Designing a minibinder against UPF0102 protein MOP44_06030

The target is UPF0102 protein MOP44_06030, or possibly one domain of it.

Target sequence: MGTRQLTGALLERSLAALDRIARWRKAPELPLHLQTGLAGEDAAFFELRRKGYTVVARRWSAGNISGDMDLIAWQGPMLVFIEVKTRTAHDMSPAESAVDRHKQYVLRRLARAYVRQLPQAEAPPVRFDVMSVYLVPGEKREIVHFENAFGWS

Starting binder sequence: HRRSRSDDEEERERERVKKALKVYLQKIMIHLAYIKRHHDPHHHHENVRHLKKAMEYHRKAMKALLGFKYPDEEILDDLREIGRDLNRLARLL

Folding the sequences together gives this model.
Amino acid sequence: MGTRQLTGALLERSLAALDRIARWRKAPELPLHLQTGLAGEDAAFFELRRKGYTVVARRWSAGNISGDMDLIAWQGPMLVFIEVKTRTAHDMSPAESAVDRHKQYVLRRLARAYVRQLPQAEAPPVRFDVMSVYLVPGEKREIVHFENAFGWS
Amino acid sequence: HRRSRSDDEEERERERVKKALKVYLQKIMIHLAYIKRHHDPHHHHENVRHLKKAMEYHRKAMKALLGFKYPDEEILDDLREIGRDLNRLARLL
């Protein structure tokens, strides 16, 4: 097994450990709509992997910023920050998946905080994506991935 | 039944350990992502430095988990396997 394959396996195992740590609790039963949101994030995570992204964080937060970033992944040299929107109704327009200005501000602050932790001298190119996951009961799961949904400003 | 004070203290400590583990694993992943993205010989020394940092955070994660009275066995198994794979990576670099 080469360096690249072993490092990929390490990243995958580390993500799995984070998921197990999050579940390490006397967990209360979650309401159905929150379970649906978690299922949507799972679907987006696997879709990114299928597309060849390297997912490096899930539900990433910084202590001085309210909220979290749903997914962070590398697509080659591009660092991609992903907001996941889970939908349970058919026929919702892609435009309805837009991220409002306040949420964009929060996500930009989270992205800047994450980039500051990177061990490299130059900030990488950054992209903000939205993934709409449609979990309509009785129907096949559908994912629409909006690349470059908004920018730094 | 009321939870004992000992049970409440245990839950607070578990949450502190979970928070620490999350931070340490996220830092491990930052360094691993660097290594995965820079597989050419020009980055050998940088990759070794990043691996050393990942191994330091792994030691901190192990210490935090083993410091808890009742560490979750599946999480412990995960961390031990991560440690073995970090050692394999060290031999490849």

All structures and effects on binding described here come from computational prediction, and none has been measured.

The first step, L21F+L32F+D85E, is predicted to be strongly deleterious. In the starting binder, L21 rests against target I21, L32 against target T7, L10 and L11, and D85 forms a salt bridge with target R13. The variant cannot be placed reliably on the target. The aromatic rings may crowd sites that suit leucine, but no replacement can be blamed individually. The starting binder remains the working design.

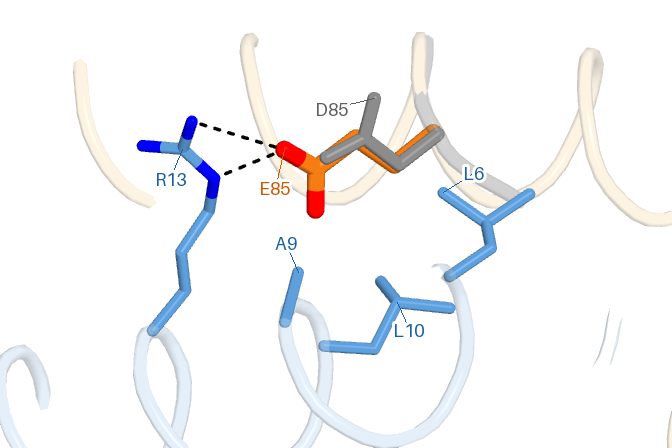
D85E near target L6, L10 and R13, with the old side chain in gray, the new one in orange and target residues in blue. Here and below, any dashes link polar atoms that lie close in one sampled model; only those that persist from model to model count as bonds in the text.

Step 2, Q26H+E74Y, is predicted to be neutral. The histidine keeps glutamine's contact with target W60 and also reaches L18 and A57. The tyrosine still lies against target R20 but gives up the salt bridge. Either the changes offset each other or neither matters much, and they are not kept.

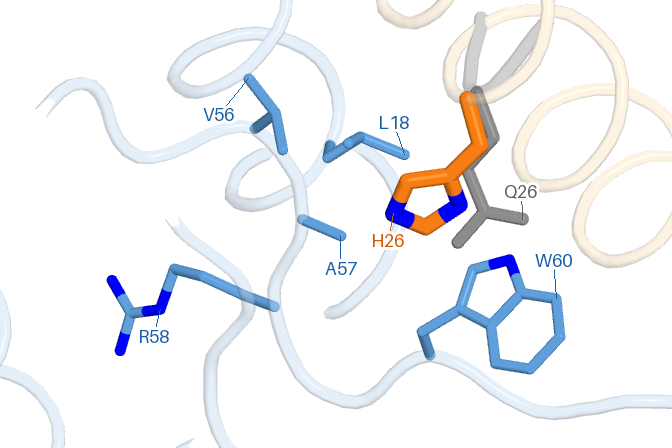
Q26H with target L18, A57 and W60.

With M29L+K36D+H39D, step 3 is expected to give a stronger binder. Leucine retains methionine's contacts with target L11, S14 and L15, though not V56. Binder D36 sits against target T7 and L11, giving up lysine's hydrogen bond to T54, while D39 only grazes target R4. The old lysine lay beside that arginine, so removing a positive charge may help. Binder K22, Q26 and R37 also gain hydrogen bonds to the target backbone. The credit belongs to the set, which becomes the working design.

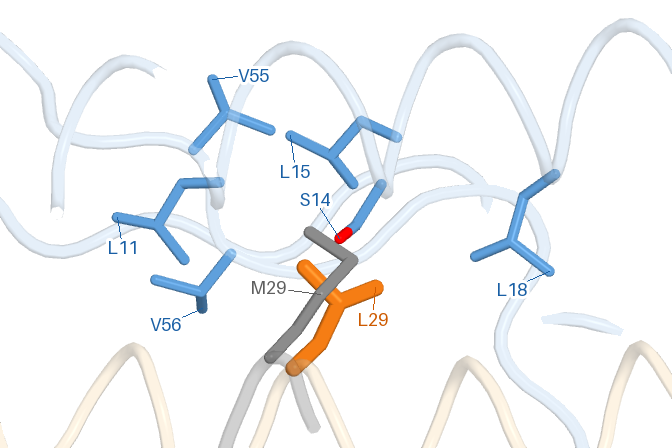
M29L among target L11, S14, L15 and V56.

Step 4, V17F+L29M+E74R, underperforms in silico. Methionine recovers the contact with target V56, but phenylalanine engages target W24 less than the smaller valine did. Binder position 74 exchanges a salt bridge with target R20 for a like charge beside it. Since tyrosine was tolerated there, repulsion is a likelier cost than the missing bridge alone. All three are dropped.

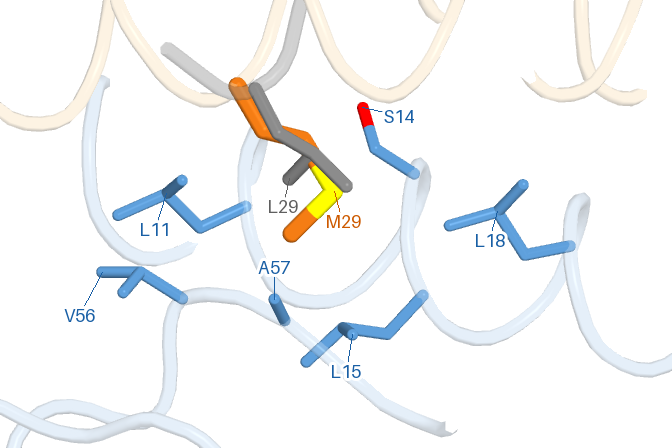
L29M among target L11, S14, L15 and V56.

In step 5, R14Q+L89P is predicted to bind more weakly. Binder R14 spans target W24, R25 and K26, whereas glutamine reaches only W24. Binder L89 covers target T3, L6 and L10, and proline holds none of these contacts. Proline also lacks the backbone hydrogen that a helix needs, so it may disturb the binder's third helix. The pair is discarded.

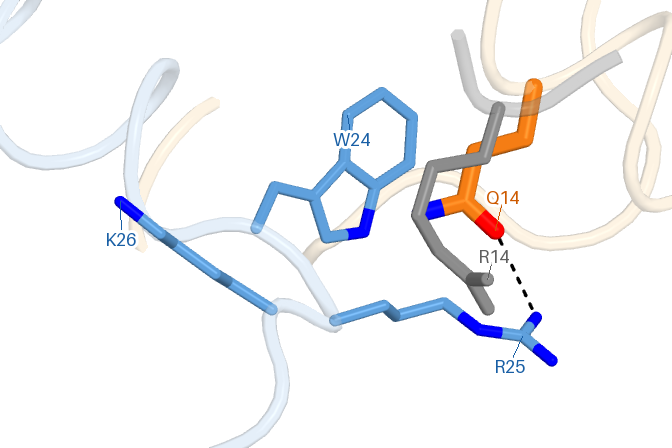
R14Q beside target W24, R25 and K26.

Step 6, H38Q, leaves predicted binding about the same. This binder loop histidine only brushes target Q120, and glutamine finds no lasting partner, so the position seems to contribute little. Histidine stays.

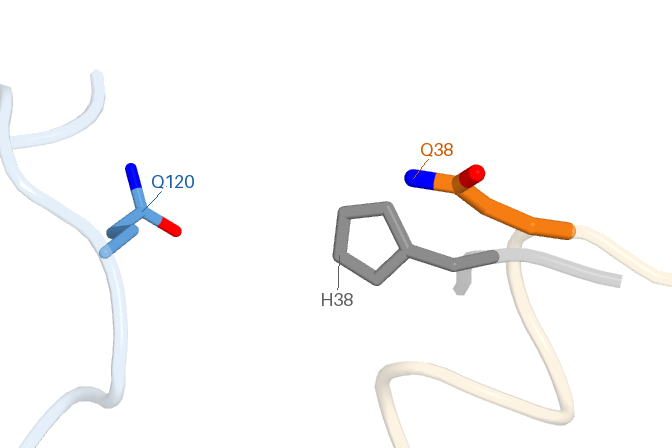
H38Q near target Q120.

Y70N, in step 7, outperforms the working design in silico and is carried forward. Both tyrosine and asparagine sit in a binder loop, with only marginal contact to target W24. Elsewhere, binder L25 gains a contact with target A17. The contacts do not really explain the improvement, although an effect on loop shape is possible.

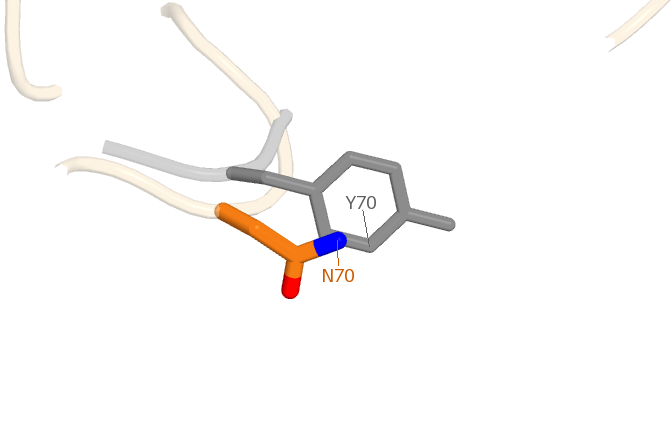
Y70N, with no target residue close enough to be drawn.

Step 8, Y34L+R37N+D72M, is expected to be a much weaker binder. Leucine still meets target P119 and adds Q120, and methionine adds target R20 to the existing W24 contact. Asparagine stays against target W74 but loses arginine's hydrogen bond to the G76 backbone. Losing that long reach, the tyrosine ring or an acid near a basic patch could each matter, though the contacts hardly account for so large a drop. None is kept.

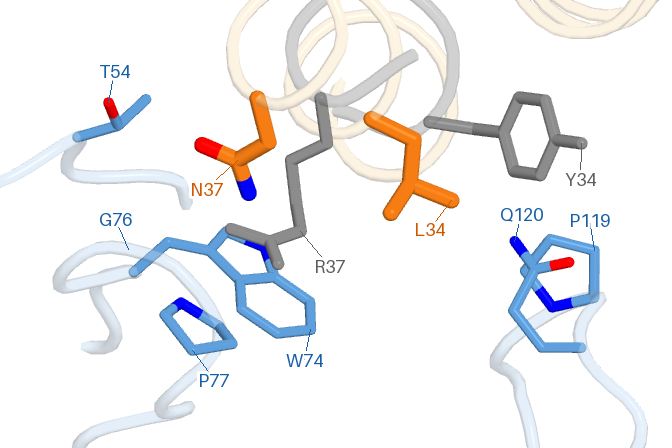
R37N and Y34L with target W74, G76, P119 and Q120.

For step 9, D7E+E74G+I82D, the prediction is no real change. Binder position 7 loses its salt bridge to target K26, and glycine at 74 loses the one to target R20. Aspartate at 82, however, forms a salt bridge with target R13 and a hydrogen bond to S14, where isoleucine offered only nonpolar contact. These gains may balance the losses. The working design is unchanged.

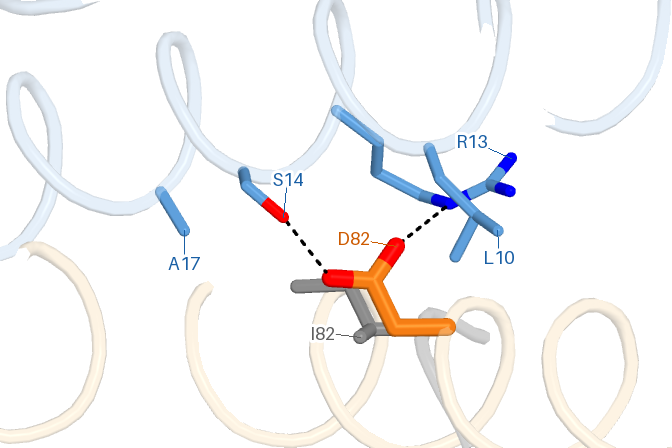
I82D with target L10, R13 and S14.

Step 10, R14E, is predicted to be neutral and is set aside. Glutamate hydrogen-bonds to target W24 and still touches R25, but loses K26, while binder K18 loses its bond to the W24 backbone. That this position tolerates a charge reversal suggests the proline was the main problem in step 5.

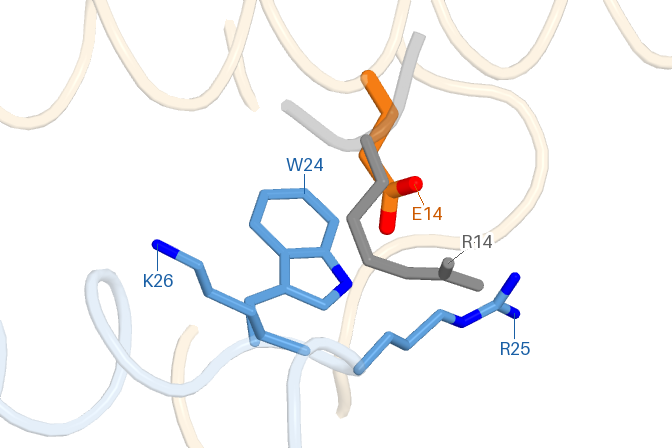
R14E beside target W24, R25 and K26.

E11D+D39H, in step 11, performs about like the working design in silico and is not adopted. Binder position 11 gives up only a faint contact with target K26. Binder D39 forms a salt bridge with target R4 in the current model, and histidine keeps the contact without the bridge. That charge pair therefore looks dispensable.

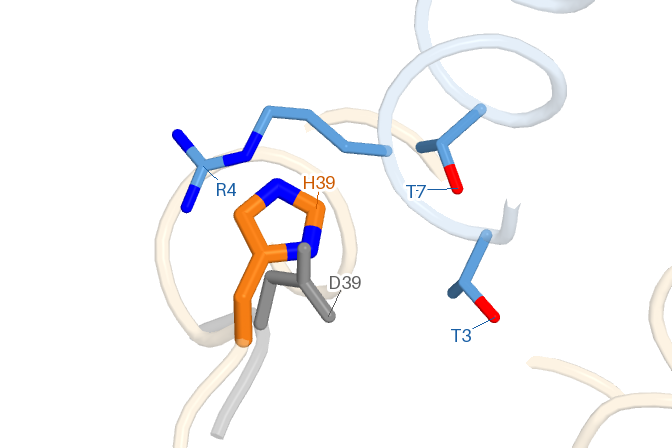
D39H near target T3, R4 and T7.

Step 12, H31F+D39E, is predicted to stabilize the complex. Binder H31 has no consistent partner, whereas phenylalanine settles against target P119, and aromatic faces pair well with proline rings. The longer glutamate keeps the salt bridge to target R4 and adds a hydrogen bond to its backbone. Nearby, binder I30 gains contacts with target Q117 and P119, and binder K27 hydrogen-bonds to Q117. Both replacements enter the working design.

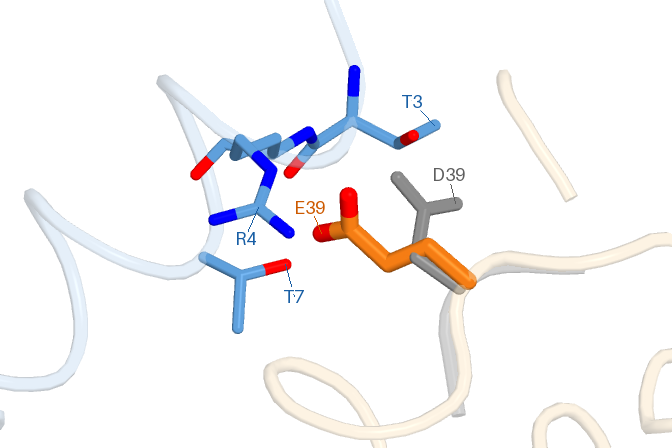
D39E near target T3, R4 and T7.

In step 13, L29I+L65F+E81S is expected to bind about as tightly as before. Isoleucine keeps leucine's contacts and adds target V56, phenylalanine takes over the contact with target W24, and serine hydrogen-bonds to target R13. Binder K18 and K22 lose hydrogen bonds, perhaps cancelling any gain. The set is left behind.

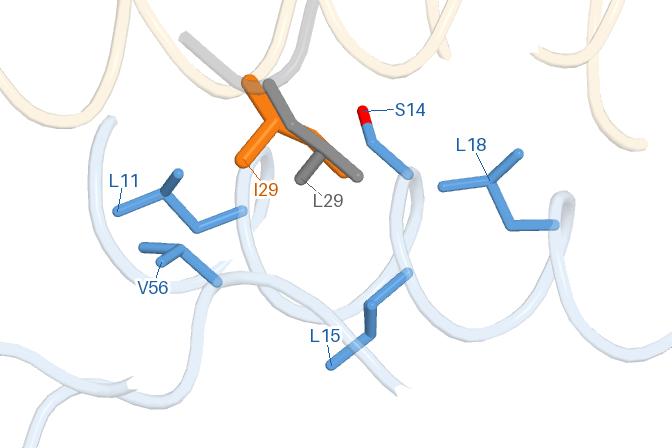
L29I among target L11, S14, L15 and V56.

Step 14, R14A+K18P+L25V, also comes out neutral in the prediction. Alanine nearly loses touch with the target. Proline keeps only lysine's contact with target W24, without the backbone hydrogen bond, and valine preserves leucine's contacts with target S14 and L18. Such tolerance of a proline within a helix is surprising and deserves caution. These replacements are not kept.

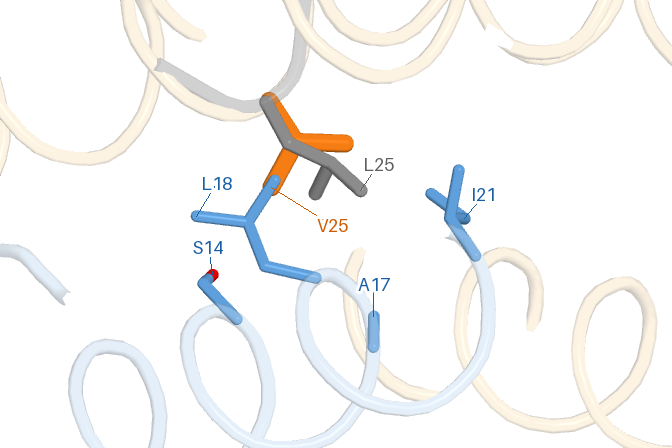
L25V with target S14, A17, L18 and I21.

L25R+F68W+E81L, in step 15, is predicted to destabilize the complex severely and is rejected. In the working design, binder L25 lies against target S14 and L18, F68 against target W24, and E81 against target R13. No dependable binding arrangement emerges for the variant. Forcing a long, charged arginine into a site that accepts leucine or valine is a plausible cause, but the bulkier tryptophan or the leucine at 81 may contribute.

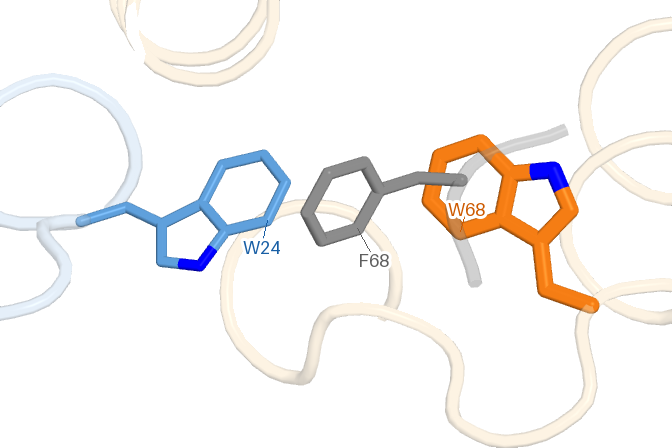
F68W beside target W24, with the variant laid onto the earlier design's pose.

Step 16, E39D, is predicted to be neutral, so glutamate stays. The shorter aspartate loses both the salt bridge and the backbone hydrogen bond to target R4, and just skims T3 and R4. Because this undoes half of step 12 at no clear cost, H31F probably supplied most of that gain.

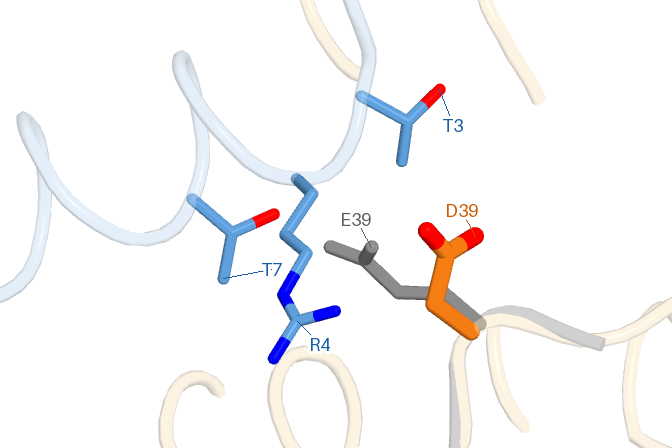
E39D near target T3, R4 and T7.

The best design overall is the one from step 12, carrying M29L+H31F+K36D+H39E+Y70N. It is predicted to bind much more tightly than the starting binder, with a confidently modelled interface.

Final binder sequence: HRRSRSDDEEERERERVKKALKVYLQKILIFLAYIDRHEDPHHHHENVRHLKKAMEYHRKAMKALLGFKNPDEEILDDLREIGRDLNRLARLL

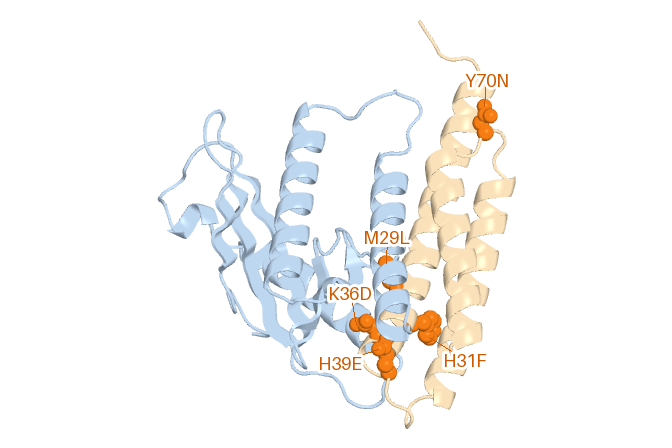
The final complex, with the target in pale blue, the binder in pale orange and side chains that differ from the start as orange spheres.

The predictions favor a binder that covers the target's helical face from L6 to I21 with moderately sized nonpolar side chains, at binder positions 21, 25, 29, 32, 86 and 89. Leucine serves at all of them, with valine tolerated at 25 and isoleucine at 29. Binder V17, L65, F68 and I75 surround target W24. At target P119, the models favor phenylalanine at binder position 31, alongside I30 and Y34, with R37 retained against target W74.

Near the target's arginines, acidic or neutral side chains appear to suit best: aspartate at binder position 36 near target R4, and acids at 74 and 78 facing target R20. Individual salt bridges often seem expendable, and binder positions 14, 38 and 39 are permissive. Asparagine is favored over tyrosine at 70, for unclear reasons. The changes to avoid, each inferred from combined replacements, are larger rings at binder positions 17, 21, 32 and 68, arginine at 25 or 74, proline at 89, and replacing Y34, R37 and D72 together.